The target is an NADPH-dependent oxidoreductase from Leptospira.

Target sequence: MLLKYVNTDSPLRLGVVLEKTGGLGEAALRWFMSKAGSDHRFKLDLIDLLDFSFPSGQGKSKWEPAPLAQRIASADAFVVITPEPNYGYPELLKLAIDSIKDEWNSKPMGFVSYGGKSDDSRTIEELRILFSELRVAAIRDSISFSFSDIQIPDLEKETYLENAAKSLLSELDWWGNSFRNARMGIPYPVLKY

Starting minibinder sequence: PLDESELNEGERFLLRKAKYYARLTNRTPEGSRANAHYMQEYLLYIALFAAAVAARVLREARR

The predicted pose of the binder on its target:
């Protein structure tokens, strides 16, 4: 009897993870939230990594991963919003990957990059490898959000971005439900986390 | 724990594939592209397995 291992009654908790520094990154966040925020399949949790880096008594910041780990553990799926190399470096995201291990396990992750010049994102490729070590299922297609997407609106570009967001959210829904059910009681093959 | 005797033939195939890629993942260096590839294959088959089981269980419950 496997019925106890299936839960499709509650929305997926979608952790939207970024370092919120304003500018194009904040525009990418607002765009994504406008698409995901009306999607009844998800309950969004905006996880701003800056909220876990606190000023110290020596004029430096102290990274505090334990409260972040609880937010990551609660998520069923993720979207990481990250700068391309020419626009910035995801320093706090790397720190999160280094300091939080088990809580990412067996969850899908989508990527939204910003500030790049093309669809070829070296940052996302590096992140796919790093998150693979944490047993994260990376969604194959990523979304590139550029400066032109906010300065000169183009109906064809908006339609493309709309469809990309719908596709990403549908992937997160399918993978997220599958993994949530797996984590609830469908035993894994022998693979340690 | 999962009782594998309750699985149909397709579900057993998916679980066998997941076990295969779990073994390959465990035998490759962390951080390598091969390890990342095998991990993604493992996760794929786990998700497909979970989806197949859920779909069958839900069909049987709706009768």
């Amino acid at each position: 009897m496997l019925l106890k291992y299936v839960n499709t009654d509650s929305p997926l908790r979608l952790g939207v993870v970024l370092e919120k520094t304003g500018g194009l990154g904040e525009a990418a966040l607002r765009w994504f939230m406008s698409k995901a925020g009306s999607d009844h399949r998800f309950k969004l949790d905006l996880i701003d990594l800056l909220d876990f880096s606190f000023p110290s008594g020596q004029g430096k910041s102290k990274w505090e991963p334990a409260p972040l780990a609880q937010r990551i553990a609660s998520a069923d799926a993720f979207v990481v919003i990250t700068p391309e190399p020419n626009y910035g470096y995801p320093e706090l995201l790397k720190l999160a990957i280094d300091s939080i291990k088990d809580e990412w396990n067996s969850k899908p992750m989508g990527f939204v990059s910003y500030g790049g010049k093309s669809d070829d994102s070296r940052t996302i490729e590096e992140l796919r490898i790093l998150f693979s070590e944490l047993r994260v299922a990376a969604i194959r297609d990523s979304i590139s959000f550029s400066f032109s997407d906010i300065q000169i609106p183009d109906l064809e570009k908006e339609t493309y971005l709309e469809n990309a967001a719908k596709s990403l959210l549908s992937e997160l829904d399918w993978w997220g439900n599958s993994f949530r059910n797996a984590r609830m009681g469908i035993p894994y093959p022998v693979l340690k986390y | 724990p999962l009782d594998e005797s309750e699985l149909n033939e397709g579900e057993r195939f998916l679980l066998r594939k997941a076990k295969y890629y779990a073994r390959l993942t465990n035998r490759t260096p962390e951080g390598s592209r091969a390890n990342a590839h095998y991990m993604q294959e493992y996760l794929l088959y786990i998700a497909l397995f979970a989806a197949a089981v859920a779909a069958r269980v839900l069909r049987e419950a709706r009768r």

All structures and changes in binding described here are computer predictions, not laboratory measurements.

The first design makes two swaps in the binder, E30F and L58F, and ranks far worse than the start. Beforehand, the loop residue E30 only grazes target E133, while L58, on helix 2, rests against target V6. With both phenylalanines present, the binder cannot be placed reliably, so there are no new contacts to interpret and neither swap can be blamed alone.

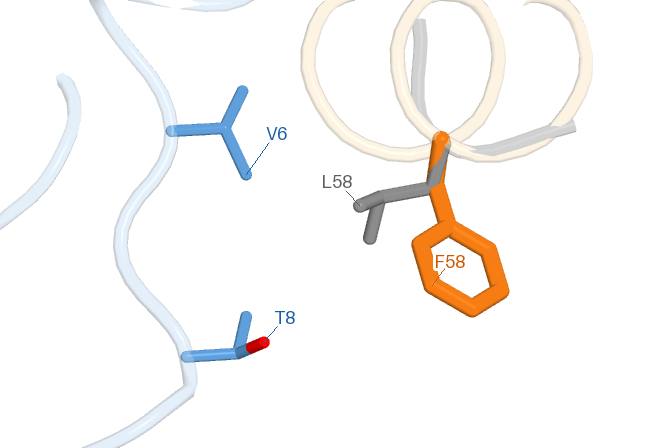
L58F laid onto the earlier pose near target V6 and T8, with the old side chain gray, the new one orange and target residues blue. Only one of the repeated predictions is pictured each time, with dashes for its possible hydrogen bonds; a bond that most other predictions lack is treated as absent in the text.

L58K alone comes out far ahead of the start in the prediction. The lysine lies against target T8 instead of V6, and elsewhere the binder gives up hydrogen bonds to target S132, E133 and A138. A flexible side chain with a charged tip may suit this spot beside a polar threonine better than leucine does. This design becomes the incumbent, the best so far and the base for further swaps.

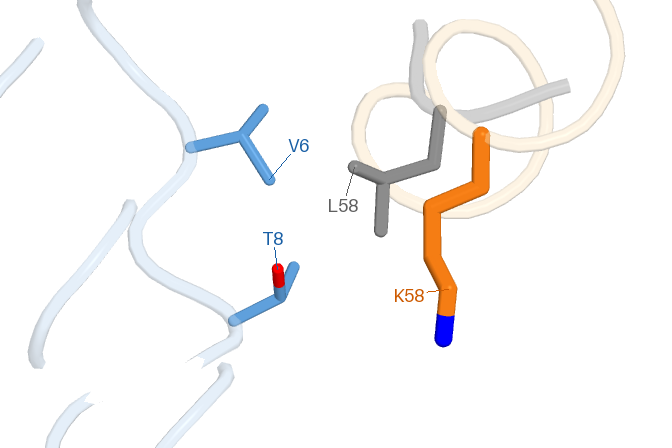
L58K beside target V6 and T8.

Swapping the binder's L2 for methionine, L2M, is predicted to be strongly deleterious. From the binder's opening loop, the leucine touches target L2, Y5 and I186 and shares a backbone hydrogen bond with target G185. Methionine merely brushes target P187, and the binder shifts its pose. Both side chains are hydrophobic, so leucine's branched shape may be what seats this loop.

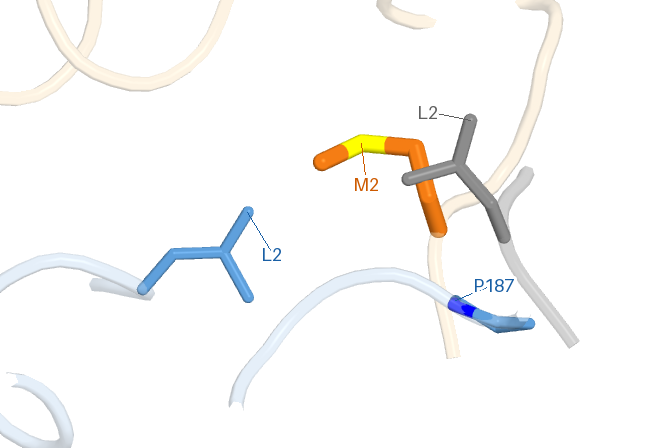
L2M near target L2 and P187, with the old binder laid onto the new pose.

The pair L7I and R56I ranks far below the incumbent. Binder L7, in the opening loop, and R56, on helix 2, each make only glancing contact with target L2, and the variant has no trustworthy pose. Such marginal contacts do not explain so large a loss.

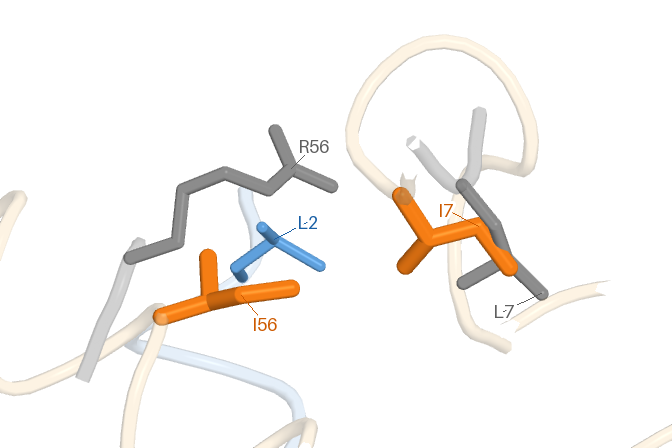
R56I and L7I with target L2.

A47Y, in helix 2, is expected to hurt badly. The alanine nestles against target W174, W175 and F179, whereas the tyrosine design finds no dependable placement. Alanine's lone methyl group lets a helix approach a surface closely, and these aromatic residues probably leave no room for another ring.

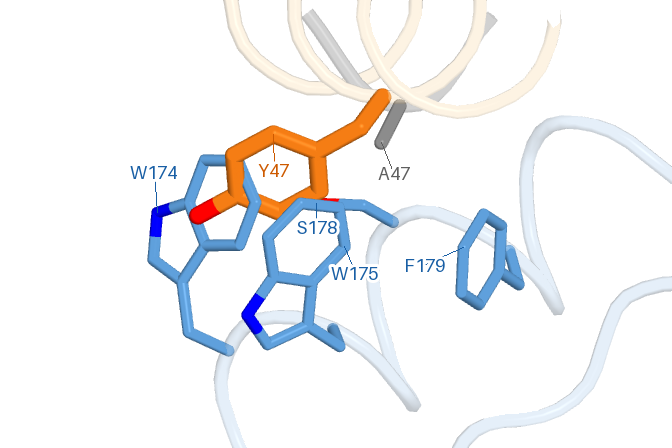
A47Y laid onto the earlier pose, with target W174, W175, S178 and F179.

Combining L2I with A54V gives a design that ranks worse. The binder's isoleucine keeps target L2 and I186 but loses leucine's contact with target Y5 and the backbone bond to G185. On helix 2, valine retains target V6 and adds N181. The loop's losses echo L2M and suggest a preference for leucine's particular shape, though the paired swap leaves that unproven.

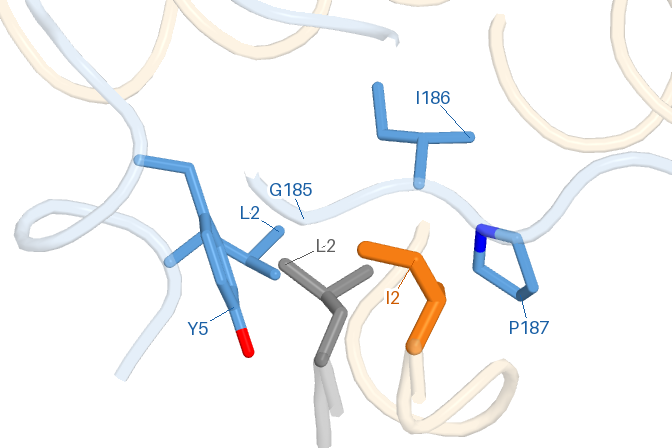
L2I among target L2, Y5, G185, I186 and P187.

With T25S and G31W, the design comes out behind in the prediction. Binder T25, on helix 1, lightly touches target Y188, while serine holds no consistent contact. At loop position 31, tryptophan turns glycine's faint contact with target E133 into packing and a backbone hydrogen bond. These contacts do not account for the decline, and the incumbent still carries only L58K.

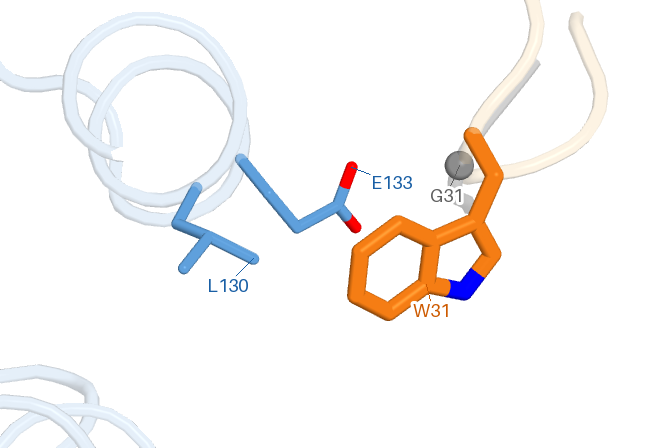
G31W near target L130 and E133.

N26D together with M39F is predicted to be beneficial. On helix 1, the asparagine leans on target L191; aspartate instead hydrogen-bonds to target Y188 and lies against K192, forming a salt bridge that a neutral amide cannot. On helix 2, phenylalanine keeps methionine's contact with target R135 and trades E133 for Y188. Charge pairing and aromatic packing are both plausible contributors, and both swaps join the incumbent.

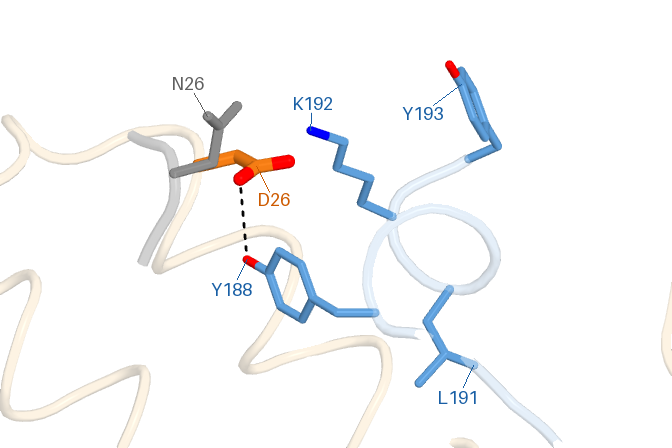
N26D with target Y188, L191, K192 and Y193.

The helix 2 swaps A50V and A54F leave the ranking essentially unchanged. Valine adds target N181 to alanine's contacts with S178 and A182, and phenylalanine reaches beyond target V6 to L3, T8 and N181. Meanwhile, binder L2 loses target I186, and binder V57 loses target V6. There seems to be room for larger side chains here, but gains and losses may cancel. Neither swap is kept.

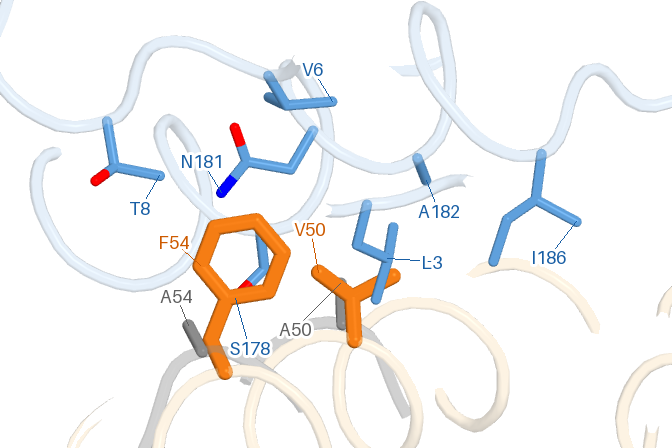
A50V and A54F with target L3, V6, T8, S178, N181, A182 and I186.

V53D ranks worse than the incumbent. This helix 2 valine sits against target L2, whereas aspartate contacts target L3 and hydrogen-bonds to the backbone of K4. Nearby, binder V57 parts from target L2 and V6. The new hydrogen bond probably fails to repay the cost of drawing a charged group out of water into a nonpolar patch.

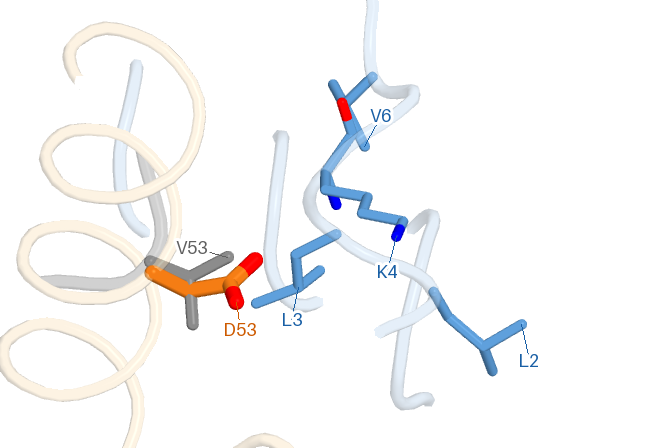
V53D beside target L2, L3, K4 and V6.

Y42W, also on helix 2, falls far behind in the prediction. Tryptophan meets the same target residues as tyrosine, Y188 and L191, although binder V57 loses touch with target L2. The contacts offer little explanation for a drop this large. The bulkier ring may fit less well, or tyrosine's hydroxyl may matter.

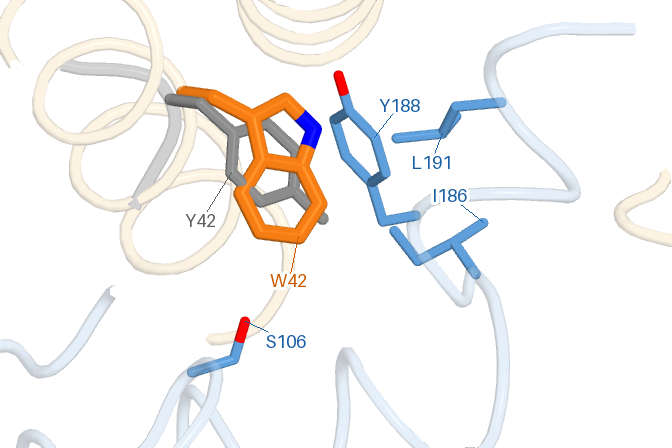
Y42W with target S106, I186, Y188 and L191.

Introducing two arginines, D26R and V53R, is expected to hurt severely. In the incumbent, D26 bonds with target Y188 and K192, and V53 contacts target L2; the variant yields no reliable pose. Arginine at 26 would put a positive charge beside the target's lysine, and at 53 it would bring charge to the patch where aspartate fares poorly. Either or both could be responsible.

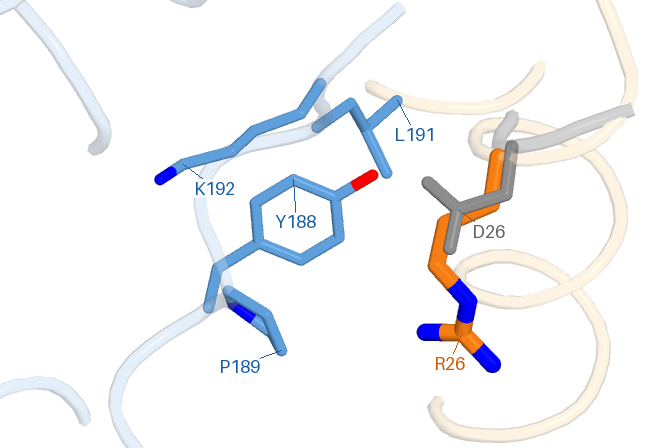
D26R near target Y188, P189, L191 and K192.

A design carrying A36I and A50M, both on helix 2, ranks better. Alanine 36 hardly reaches target S132, but isoleucine settles against S132 and E133. Methionine 50 keeps target S178 and A182 and extends to N181 and I186, the latter a contact that valine does not make. Elsewhere, binder T25 now rests on target Y188. Both larger side chains plausibly fill unused space, though their shares cannot be separated, and both pass into the incumbent.

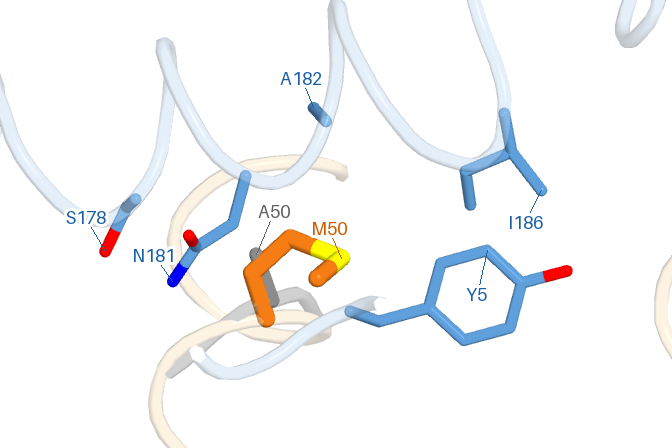
A50M among target Y5, S178, N181, A182 and I186.

V53F is predicted to be neutral. The ring preserves valine's contact with target L2 and adds Y5 and V6, while other contacts lapse, including that of binder I46 with target A182. Read alongside the charged variants, this suggests that position 53 favors a nonpolar side chain but gains little from extra size. The incumbent keeps valine.

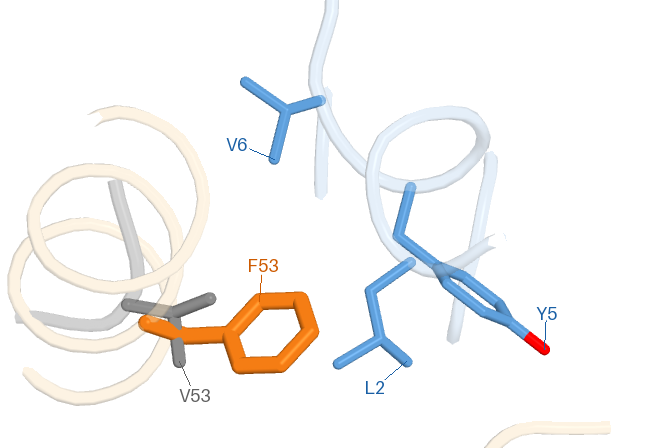
V53F beside target L2, Y5 and V6.

On helix 1, T25A ranks about level with the incumbent. Threonine lies against target Y188, which the shorter alanine scarcely reaches. That contact therefore appears to contribute little, perhaps because binder A22, D26, F39 and Y42 also engage the same tyrosine. The swap is not carried forward.

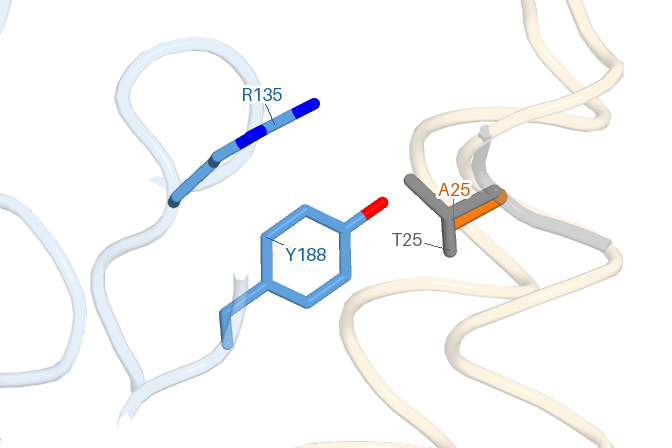
T25A with target R135 and Y188.

Y42H paired with L44Y comes out far behind in the prediction. Tyrosine 42 presses against target Y188 and L191, but histidine only skims V190 and L191, and binder K19 and A22 lose contacts with target L191 and Y188, respectively. Position 44, also on helix 2, touches target W175 with either side chain. The smaller, more polar histidine is the likelier cause, given the sensitivity seen with Y42W, but L44Y cannot be cleared.

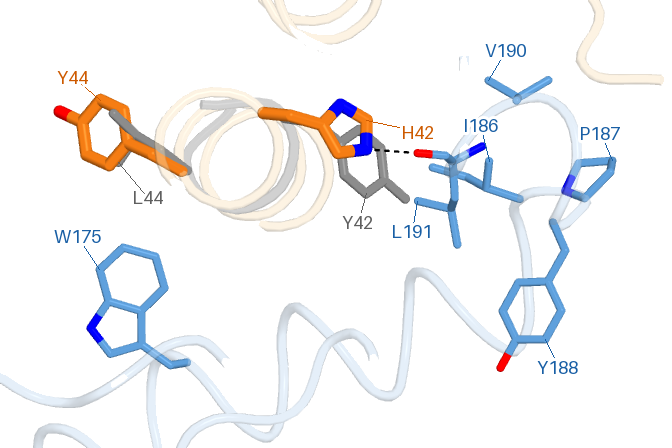
Y42H and L44Y with target W175, I186, P187, Y188, V190 and L191.

The best design overall carries N26D, A36I, M39F, A50M and L58K. It ranks far better than the start, and its interface is predicted with confidence.

Final sequence: PLDESELNEGERFLLRKAKYYARLTDRTPEGSRANIHYFQEYLLYIALFMAAVAARVKREARR

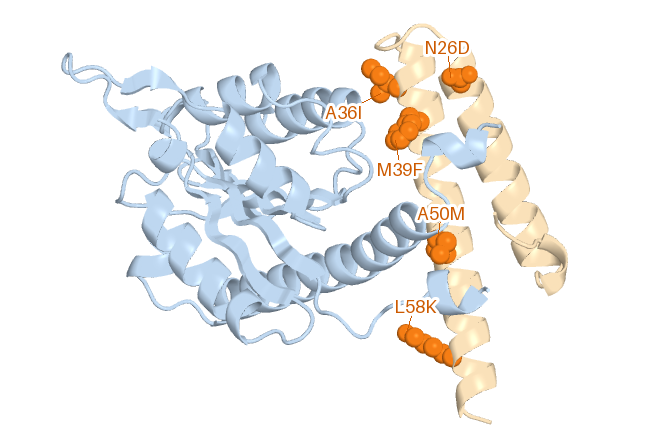
The whole final complex, with the target pale blue, the binder pale orange and side chains that differ from the start as orange spheres.

Against this target, the predictions favor a largely hydrophobic face on helix 2. Binder L43, L44, I46, A47, L48 and A51 cover the patch around target W174, W175 and F179. Position 47 appears to need a small side chain, while most of its neighbors are untested. Larger nonpolar residues are favored, as a pair, at binder positions 36 and 50, where isoleucine meets target S132 and E133 and methionine reaches from target S178 to I186.

Around target Y188, L191 and K192, the predictions favor keeping binder Y42 and combining an aromatic F39 with a negatively charged D26. Near the target's N-terminus, they favor leucine at binder position 2, a nonpolar residue such as valine or phenylalanine at 53, and lysine over leucine at 58, the only gain traced to a single swap.

The changes to avoid in the binder, by the same predictions, are a bulky ring at 47, charge at 53, and even conservative-looking replacements of L2 or Y42. A positive charge at 26 is also suspect, though it is tested only in a pair. Added contacts alone are a poor guide, since several designs gain them without any improvement in predicted binding.